User: What is the target, and where does the binder sit?

Expert: The target is inorganic triphosphatase from Enterobacterales. A nanobody is modelled against a stretch of its strands, with neighbouring loops and a little helix. All structures and changes in binding here are computed, and none is confirmed by measurement.

User: The target sequence is: MRQLEIELKLSVRPEAIKRIREKIICFRYTHFSLHKLSNIYFETVDHQLRRWDMGLRIRGCDGRYEMTIKTAGKVIGGLHQRPEYNVEINKLELNLLAFSREIWLKNTNIARLQSQLTTLFYTDFSREKWIVTYQGSEIKIVLYQGSIYAGARKKPIMEIELELKKGTLIELLEFVNIEGLRLANKSKAERGYSLVQHSDYDYIDTIYFLPHCNWHTMPIEQGLN

The starting nanobody is: QVQLQESGGGLVQAGGSLRLSCAASGRSFNLYSMGWFRQAPGKEREFVAAIDGGTGDTYDADSVKGRFAISRDNAKNTVYLQMNSLKPEDTAVYYCAAGLVLRPRYPGEELYYWGQGTQVTVSS

This is the structural model for those sequences.
């Protein structure tokens, strides 16, 4: 096993946001601009994209919008590689022909596929980032705040992600020990699909619409104390 | 090429009713959201109501809840706004909009398709 990428995803109670900010400013840190992101997720009624292990979204950030297709991953030497293809757009509408032809199976009727796509759910959230030096370790922190919408239904997004860029797992775990954080076990996309289906049942097979990262299950001691 | 054309505006007494129509041409919006915004003089444009393209659910601004009803005829590519119990505060230019998502304060509002607007005036 070469290098493990260590990332924790935690849900955040509202009162914990102040605690997180207060802890960050106690150490050397770099703050990145807060960005507002919106995402619209798509599928066919008969789940064609899921059968191809593909995900489709439109993302808006800072007035720029792009369509993204994430295709089936490969496993090479223990790593999952999931290609992602992006096309900038100037209207909130689909145009699958704007993607390179090579992402589609030969003989795919792209126009027919596009006519069958519908909006599943959308998300609207702020994303704020820091890099903190904590006791010799370097930790990237990302705070997400906003909502998931499926038609008239709505659920909050309030999450933090911490990535150990440098240093030890122990220091990451000490840093994350903040009242009001809980380990999260579902992605925003998974929560969006559950909201569409009116169900706590995890019927949704994984359309992992993960941005640009390969991740691995990391060995973590049981329980965050 | 894509056009949204509103109709049905006018002058009405408080407590009265109007029905607005918005016909889309140049493409189908069956799988897209359609809806209404309004702008009173000197105020920012505000969301009124929409039909979601994916789920078909409708939703309204709190200020019109219970008084306005939105509906859509996909065969005619047309969305309607039935406005009942009108108040002077409802006086505004009403704009039809279409897009994949229509909701209050959506960051991508500039990317919607917009109609030219129709005036609604409610006298006391």
């Amino acid at each position: 096993m070469r290098q493990l990428e260590i990332e924790l995803k935690l849900s955040v109670r509202p009162e914990a946001i102040k605690r997180i900010r207060e802890k960050i400013i106690c150490f050397r840190y770099t703050h990145f601009s807060l960005h507002k992101l919106s995402n619209i997720y798509f599928e066919t009624v008969d789940h064609q994209l899921r059968r191809w292990d593909m995900g489709l979204r439109i993302r808006g950030c800072d007035g720029r919008y792009e369509m993204t297709i994430k295709t089936a991953g490969k496993v090479i030497g223990g790593l999952h590689q999931r290609p992602e293809y992006n096309v900038e757009i100037n209207k909130l509408e689909l145009n699958l022909l704007a993607f390179s032809r090579e992402i589609w199976l030969k003989n795919t009727n792209i126009a027919r596929l596009q006519s069958q796509l519908t909006t599943l759910f959308y998300t609207d959230f702020s994303r704020e980032k820091w890099i903190v030096t904590y006791q010799g370790s370097e930790i990237k922190i990302v705070l997400y705040q906003g909502s998931i919408y499926a038609g008239a239904r709505k659920k909050p997004i309030m999450e933090i992600e911490l990535e150990l860029k440098k240093g030890t797992l122990i220091e990451l775990l000490e840093f994350v020990n903040i009242e009001g954080l809980r380990l999260a076990n579902k992605s925003k996309a998974e929560r969006g699909y559950s909201l569409v289906q009116h169900s706590d049942y995890d019927y949704i097979d994984t359309i992992y619409f993960l941005p640009h990262c390969n991740w691995h299950t990391m060995p973590i001691e049981q329980g965050l104390n | 090429q894509v056009q949204l054309q509103e109709s049905g505006g006018g002058l009405v007494q408080a407590g009265g009713s109007l029905r607005l129509s918005c016909a889309a041409s140049g493409r189908s919006f069956n799988l897209y959201s359609m809806g209404w915004f309004r702008q009173a003089p000197g105020k920012e444009r505000e969301f009124v109501a929409a039909i979601d393209g994916g789920t078909g659910d409708t939703y309204d601004a709190d200020s019109v809840k219970g008084r306005f009803a939105i509906s859509r005829d996909n065969a005619k590519n047309t969305v309607y706004l039935q406005m009942n119990s009108l108040k002077p505060e409802d006086t505004a230019v009403y704009y039809c909009a279409a897009g994949l998502v229509l909701r209050p304060r959506y960051p991508g509002e500039e990317l919607y398709y917009w109609g030219q607007g129709t005036q609604v005036t409610v006298s006391s």

Is proline in place of the binder's Leu111 likely to gain or lose affinity?

Expert: Likely to lose a great deal. Leu111, in CDR3, rests against the target's Tyr65, Lys91 and Leu92, whereas the proline design has no reliable placement. Proline restricts the backbone and may distort the loop.

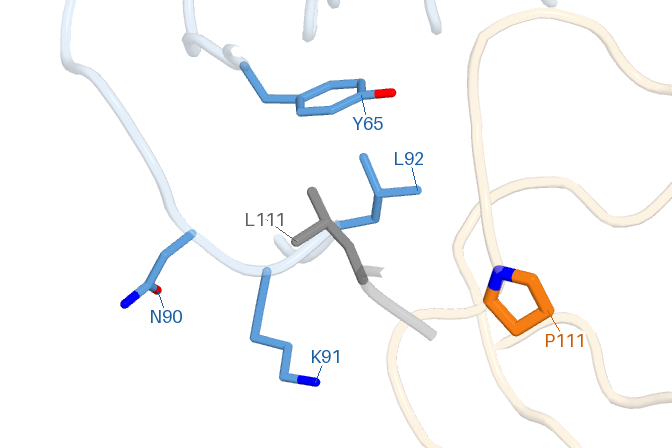
Proline (orange) in place of Leu111 (gray), overlaid on the earlier pose, with target Tyr65, Lys91 and Leu92 in blue. These views use one predicted model apiece and draw its polar contacts as dashes; the text goes by what most predictions agree on, which may be fewer bonds.

User: Are asparagine in place of Arg103 and serine in place of Gly108 favourable or unfavourable together?

Expert: Strongly unfavourable, by prediction. In the incumbent, the best design so far, Arg103 lies against target Tyr122 and forms a salt bridge with Asp124, while the Gly108 backbone hydrogen-bonds to target Tyr65. With both CDR3 substitutions, no dependable complex emerges, and their effects cannot be separated.

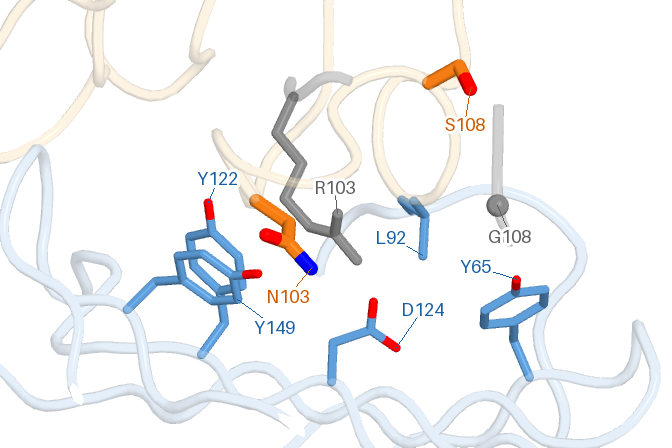
Asparagine in place of Arg103 and serine in place of Gly108, overlaid on the earlier pose near target Tyr65, Tyr122 and Asp124.

User: Would threonine in place of Leu31 be a step backward?

Expert: No, a predicted step forward, and this design becomes the incumbent. Leu31, in CDR1, only grazes target Ser115, Leu117 and Thr118. Threonine settles against the latter two, hydrogen-bonding to the Leu117 backbone and, through its own backbone, to Thr118. A small polar residue probably suits this exposed backbone better. The nanobody also shifts, so its Tyr32 hydrogen-bonds to target Glu93 and its Tyr112 meets target Lys91.

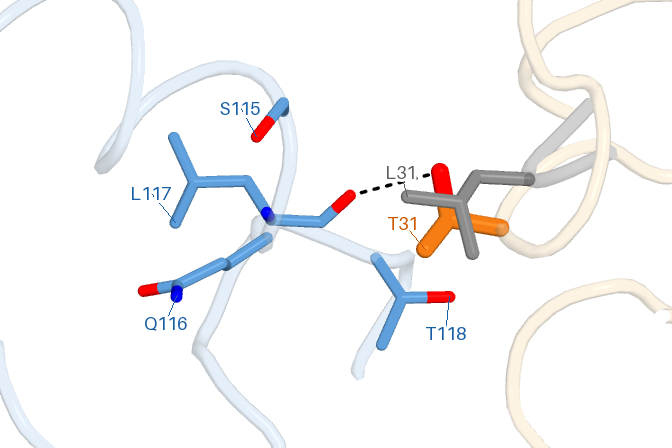
Threonine in place of Leu31, beside target Ser115, Leu117 and Thr118.

User: Can phenylalanine in place of Tyr112 be regarded as beneficial?

Expert: No, it is predicted to be detrimental. This CDR3 tyrosine touches and hydrogen-bonds to target Lys91. Phenylalanine keeps no stable contact, suggesting that the hydroxyl holds the ring there. The bond from binder Tyr32 to target Glu93 also disappears.

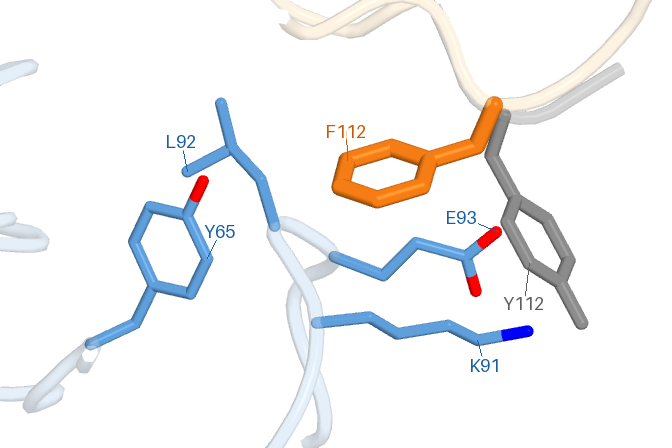
Phenylalanine in place of Tyr112, near target Lys91, Leu92 and Glu93.

User: Classify glutamate in place of Tyr59 as affinity-enhancing, affinity-reducing or neutral.

Expert: Affinity-reducing, as modelled. Tyr59, in CDR2, leans on target Ala152, while glutamate finds no lasting partner, perhaps because a charge suits that small nonpolar residue poorly. The nanobody moves and gains some CDR3 packing, but loses hydrogen bonds to target Glu93 and Tyr65 and the salt bridge to Asp124.

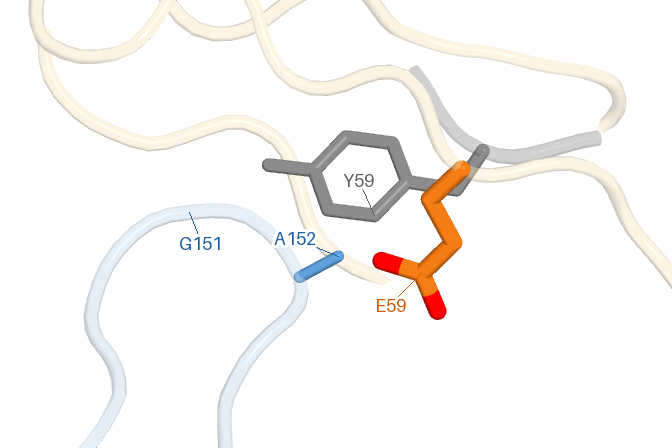
Glutamate in place of Tyr59, near target Gly151 and Ala152.

User: Is asparagine in place of Thr55 likely to gain or lose affinity?

Expert: Likely to lose it, by a wide margin. Thr55, in CDR2, sits against target Gly151, and the asparagine design cannot be placed with confidence. That modest contact does not explain so large an effect.

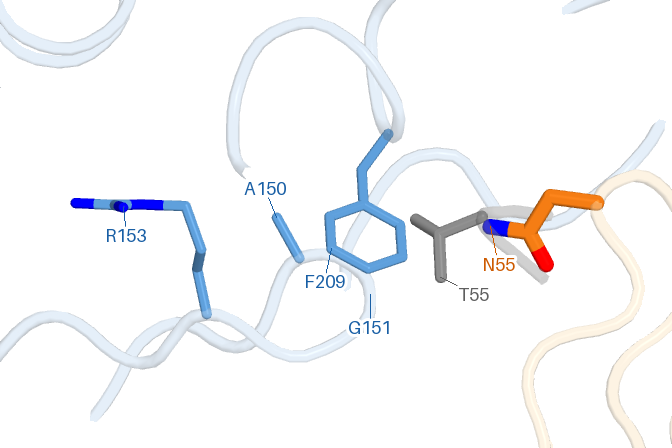
Asparagine in place of Thr55, near target Ala150, Gly151 and Arg153.

User: State whether asparagine in place of Tyr32, with proline in place of Gly54, is favourable or unfavourable.

Expert: Very unfavourable in the prediction. Tyr32 touches and hydrogen-bonds to target Glu93, and the Gly54 backbone, in CDR2, bonds to target Thr118. The new design has no trustworthy pose. Asparagine may be too short or proline may bend the loop, but neither is tested alone.

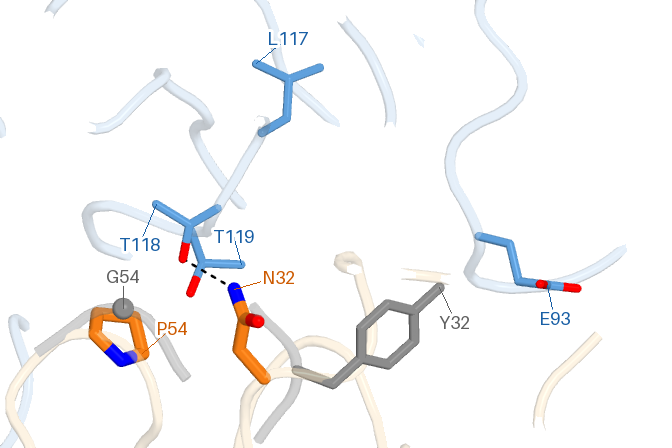
Asparagine in place of Tyr32 and proline in place of Gly54, near target Glu93 and Thr118.

User: Would alanine in place of Thr31, with asparagine in place of Leu100, be a step backward?

Expert: Yes, predicted binding worsens sharply. Thr31 bonds to target Leu117 and Thr118, and Leu100, in CDR3, lies against target Phe42, Leu92 and Glu93. The substitutions remove a hydroxyl and a hydrophobic side chain, and either loss could explain why no convincing complex remains.

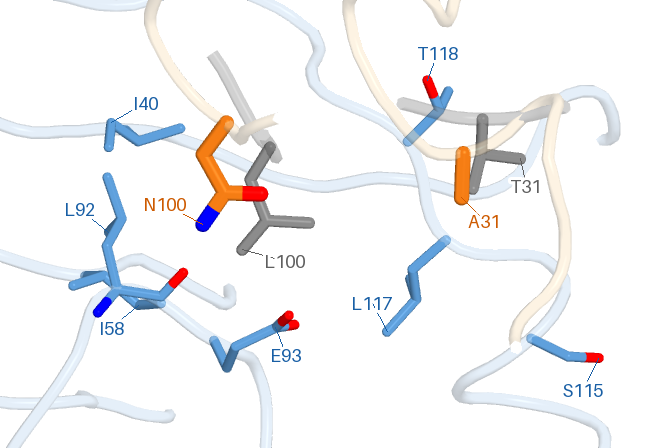
Alanine in place of Thr31 and asparagine in place of Leu100, overlaid on the earlier pose near target Leu92, Leu117 and Thr118.

User: Can tryptophan in place of Leu100 be regarded as beneficial?

Expert: Yes, it is computed to be beneficial, and it joins Thr31 in the incumbent. Tryptophan keeps leucine's contacts with target Phe42 and Leu92 and reaches Ile40 and Leu94. It also hydrogen-bonds to the Leu92 backbone, while its own backbone bonds to target Thr119. The broad ring probably fills this hydrophobic patch better, outweighing lost contacts such as binder Thr55 against target Gly151.

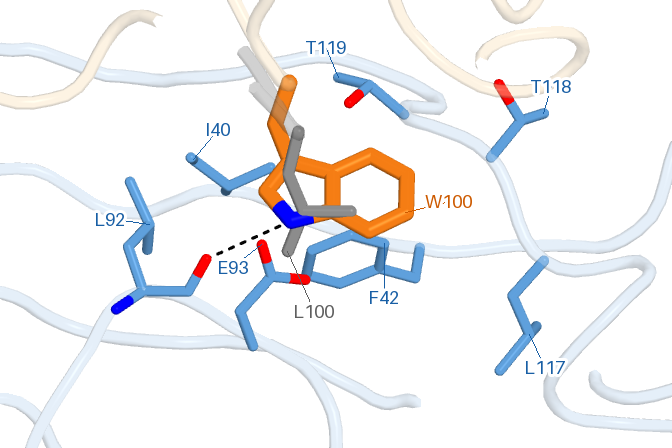
Tryptophan in place of Leu100, among target Ile40, Phe42, Leu92 and Thr119.

User: How would you classify phenylalanine in place of Arg103?

Expert: Strongly affinity-reducing, by prediction. Arginine rests on target Tyr122 and pairs with Asp124, whereas the phenylalanine design has no reliable pose. Losing the charge pair may contribute, though the contacts cannot establish that.

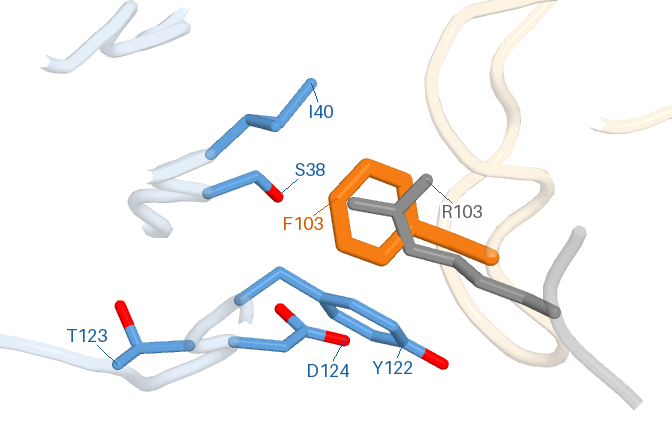
Phenylalanine in place of Arg103, near target Tyr122 and Asp124.

User: Is tyrosine in place of Trp100, with isoleucine in place of Val101, likely to gain or lose affinity?

Expert: Likely to lose heavily. Tyrosine stays on the hydrophobic patch but misses target Ile40, and a bond to the Leu94 backbone replaces those to Leu92 and Thr119. Isoleucine touches target Ile40 and Tyr122 just as valine does. Binder Tyr32 also loses its bond to target Glu93, and Arg103 its salt bridge. Neither substitution can be blamed alone.

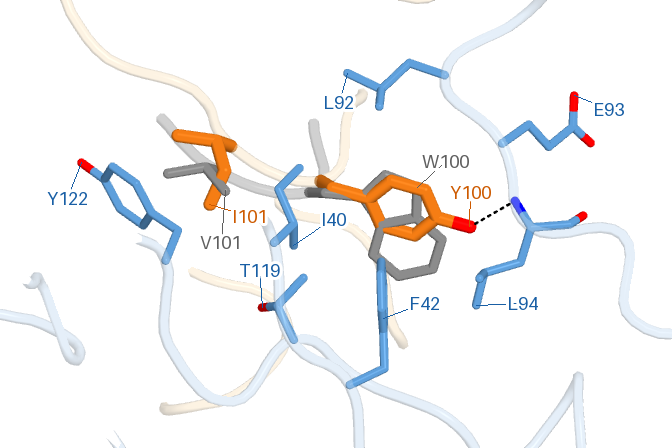
Tyrosine in place of Trp100 and isoleucine in place of Val101, near target Ile40, Phe42, Leu94 and Tyr122.

User: Is tyrosine in place of Arg103 favourable or unfavourable?

Expert: Neither; it looks neutral in the model, so arginine stays. Tyrosine gives up the contacts with target Tyr122 and Asp124, and some CDR1 and CDR2 contacts go too. However, binder Pro104 now meets target Tyr122 and Tyr149, and binder Tyr106 meets target Ile40, which may compensate. The salt bridge thus seems replaceable, though why phenylalanine fares so much worse is unclear.

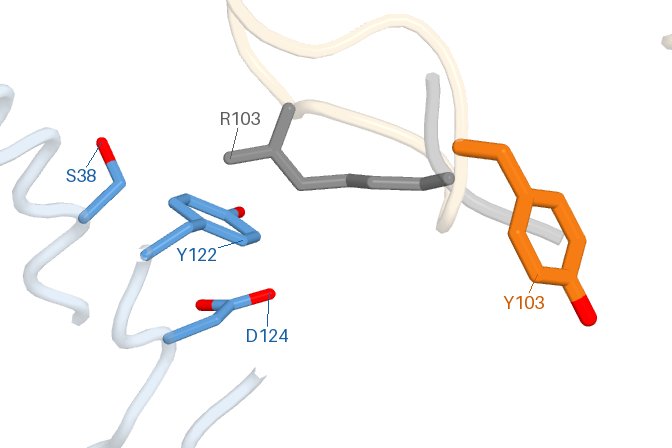
Tyrosine in place of Arg103, near target Ser38, Tyr122 and Asp124.

User: Would tyrosine in place of Asp52, with aspartate in place of Leu111, be a step backward?

Expert: No, an expected step forward, and both enter the incumbent. In CDR2, Tyr52 keeps the contact with target Gly151 and adds a hydrogen bond to its backbone. Asp111 remains against target Tyr65 and Leu92 and gains a hydrogen bond to Tyr65. Binder Gly54 loses its bond to target Thr118. Adding polar bonds while preserving packing plausibly helps, but the credit belongs to the pair.

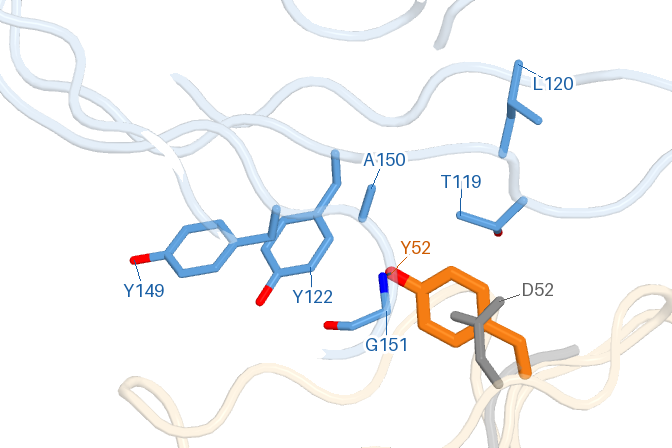
Tyrosine in place of Asp52, near target Tyr149, Ala150 and Gly151.

User: Can lysine in place of Tyr32 be regarded as beneficial?

Expert: No, it is predicted to be inconsequential, and tyrosine stays. A salt bridge replaces the hydrogen bond to target Glu93, and binder Arg103 gains packing against target Asp124. Glu93 appears to accept either polar partner.

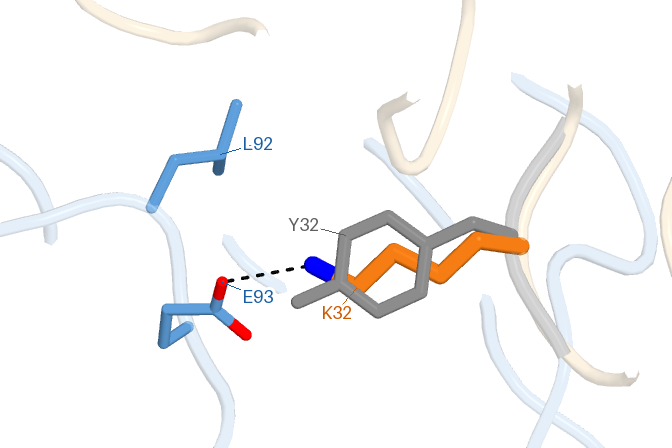
Lysine in place of Tyr32, near target Leu92 and Glu93.

User: Classify arginine in place of Tyr52 together with phenylalanine in place of Leu102.

Expert: Affinity-reducing, as computed. Arginine reproduces tyrosine's contacts with target Gly151. In CDR3, Leu102 has no stable partner, and phenylalanine merely brushes target Tyr122. Binder Thr31 and Arg103 gain contacts, but Tyr59 leaves target Gly151 and Ala152, and Tyr32 loses its bond to target Glu93. Those losses may explain the decline, without singling out either substitution.

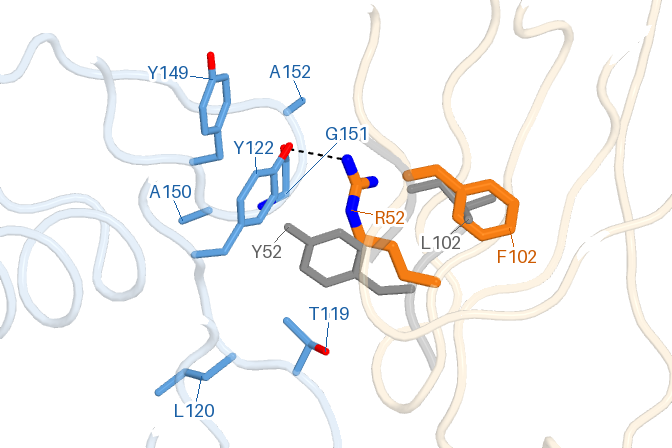
Arginine in place of Tyr52 and phenylalanine in place of Leu102, near target Tyr122, Gly151 and Ala152.

User: Which design is best overall, and what does this target want?

Expert: The incumbent carrying Thr31, Tyr52, Trp100 and Asp111 is predicted to bind far better than the start, with a confidently modelled interface.

Its sequence is: QVQLQESGGGLVQAGGSLRLSCAASGRSFNTYSMGWFRQAPGKEREFVAAIYGGTGDTYDADSVKGRFAISRDNAKNTVYLQMNSLKPEDTAVYYCAAGWVLRPRYPGEEDYYWGQGTQVTVSS

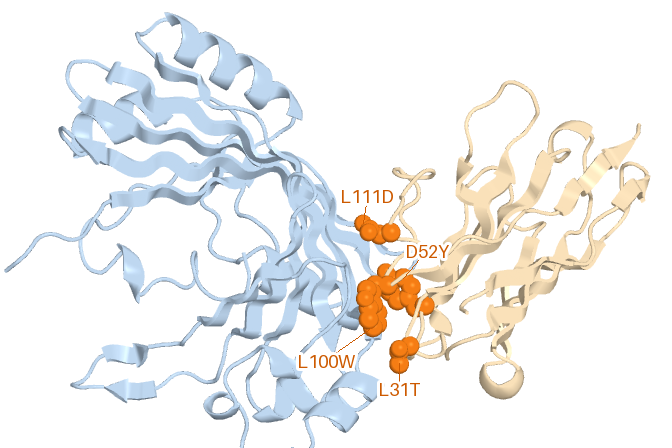
The final complex, with the target pale blue, the binder pale orange and the changed side chains as orange spheres.

The predictions favour a hydrophobic centre, with the binder's large Trp100 on target Ile40, Phe42, Leu92 and Leu94, and Val101 beside it on target Ile40 and Tyr122. Around that they favour side chains that both pack and hydrogen-bond: small Thr31 by target Leu117 and Thr118 and, as a pair, Tyr52 at target Gly151 and Asp111 at target Tyr65. The ring of Tyr59 covers target Ala152. Binder Arg27, Tyr32 and Tyr113 supply polar partners for target Glu93, and Arg103 pairs with target Asp124, although lysine at 32 or tyrosine at 103 does about as well.

They disfavour proline at 111, asparagine at 55, glutamate at 59 and phenylalanine at 103 or 112. The other setbacks come from paired substitutions, so they warn only against those combinations.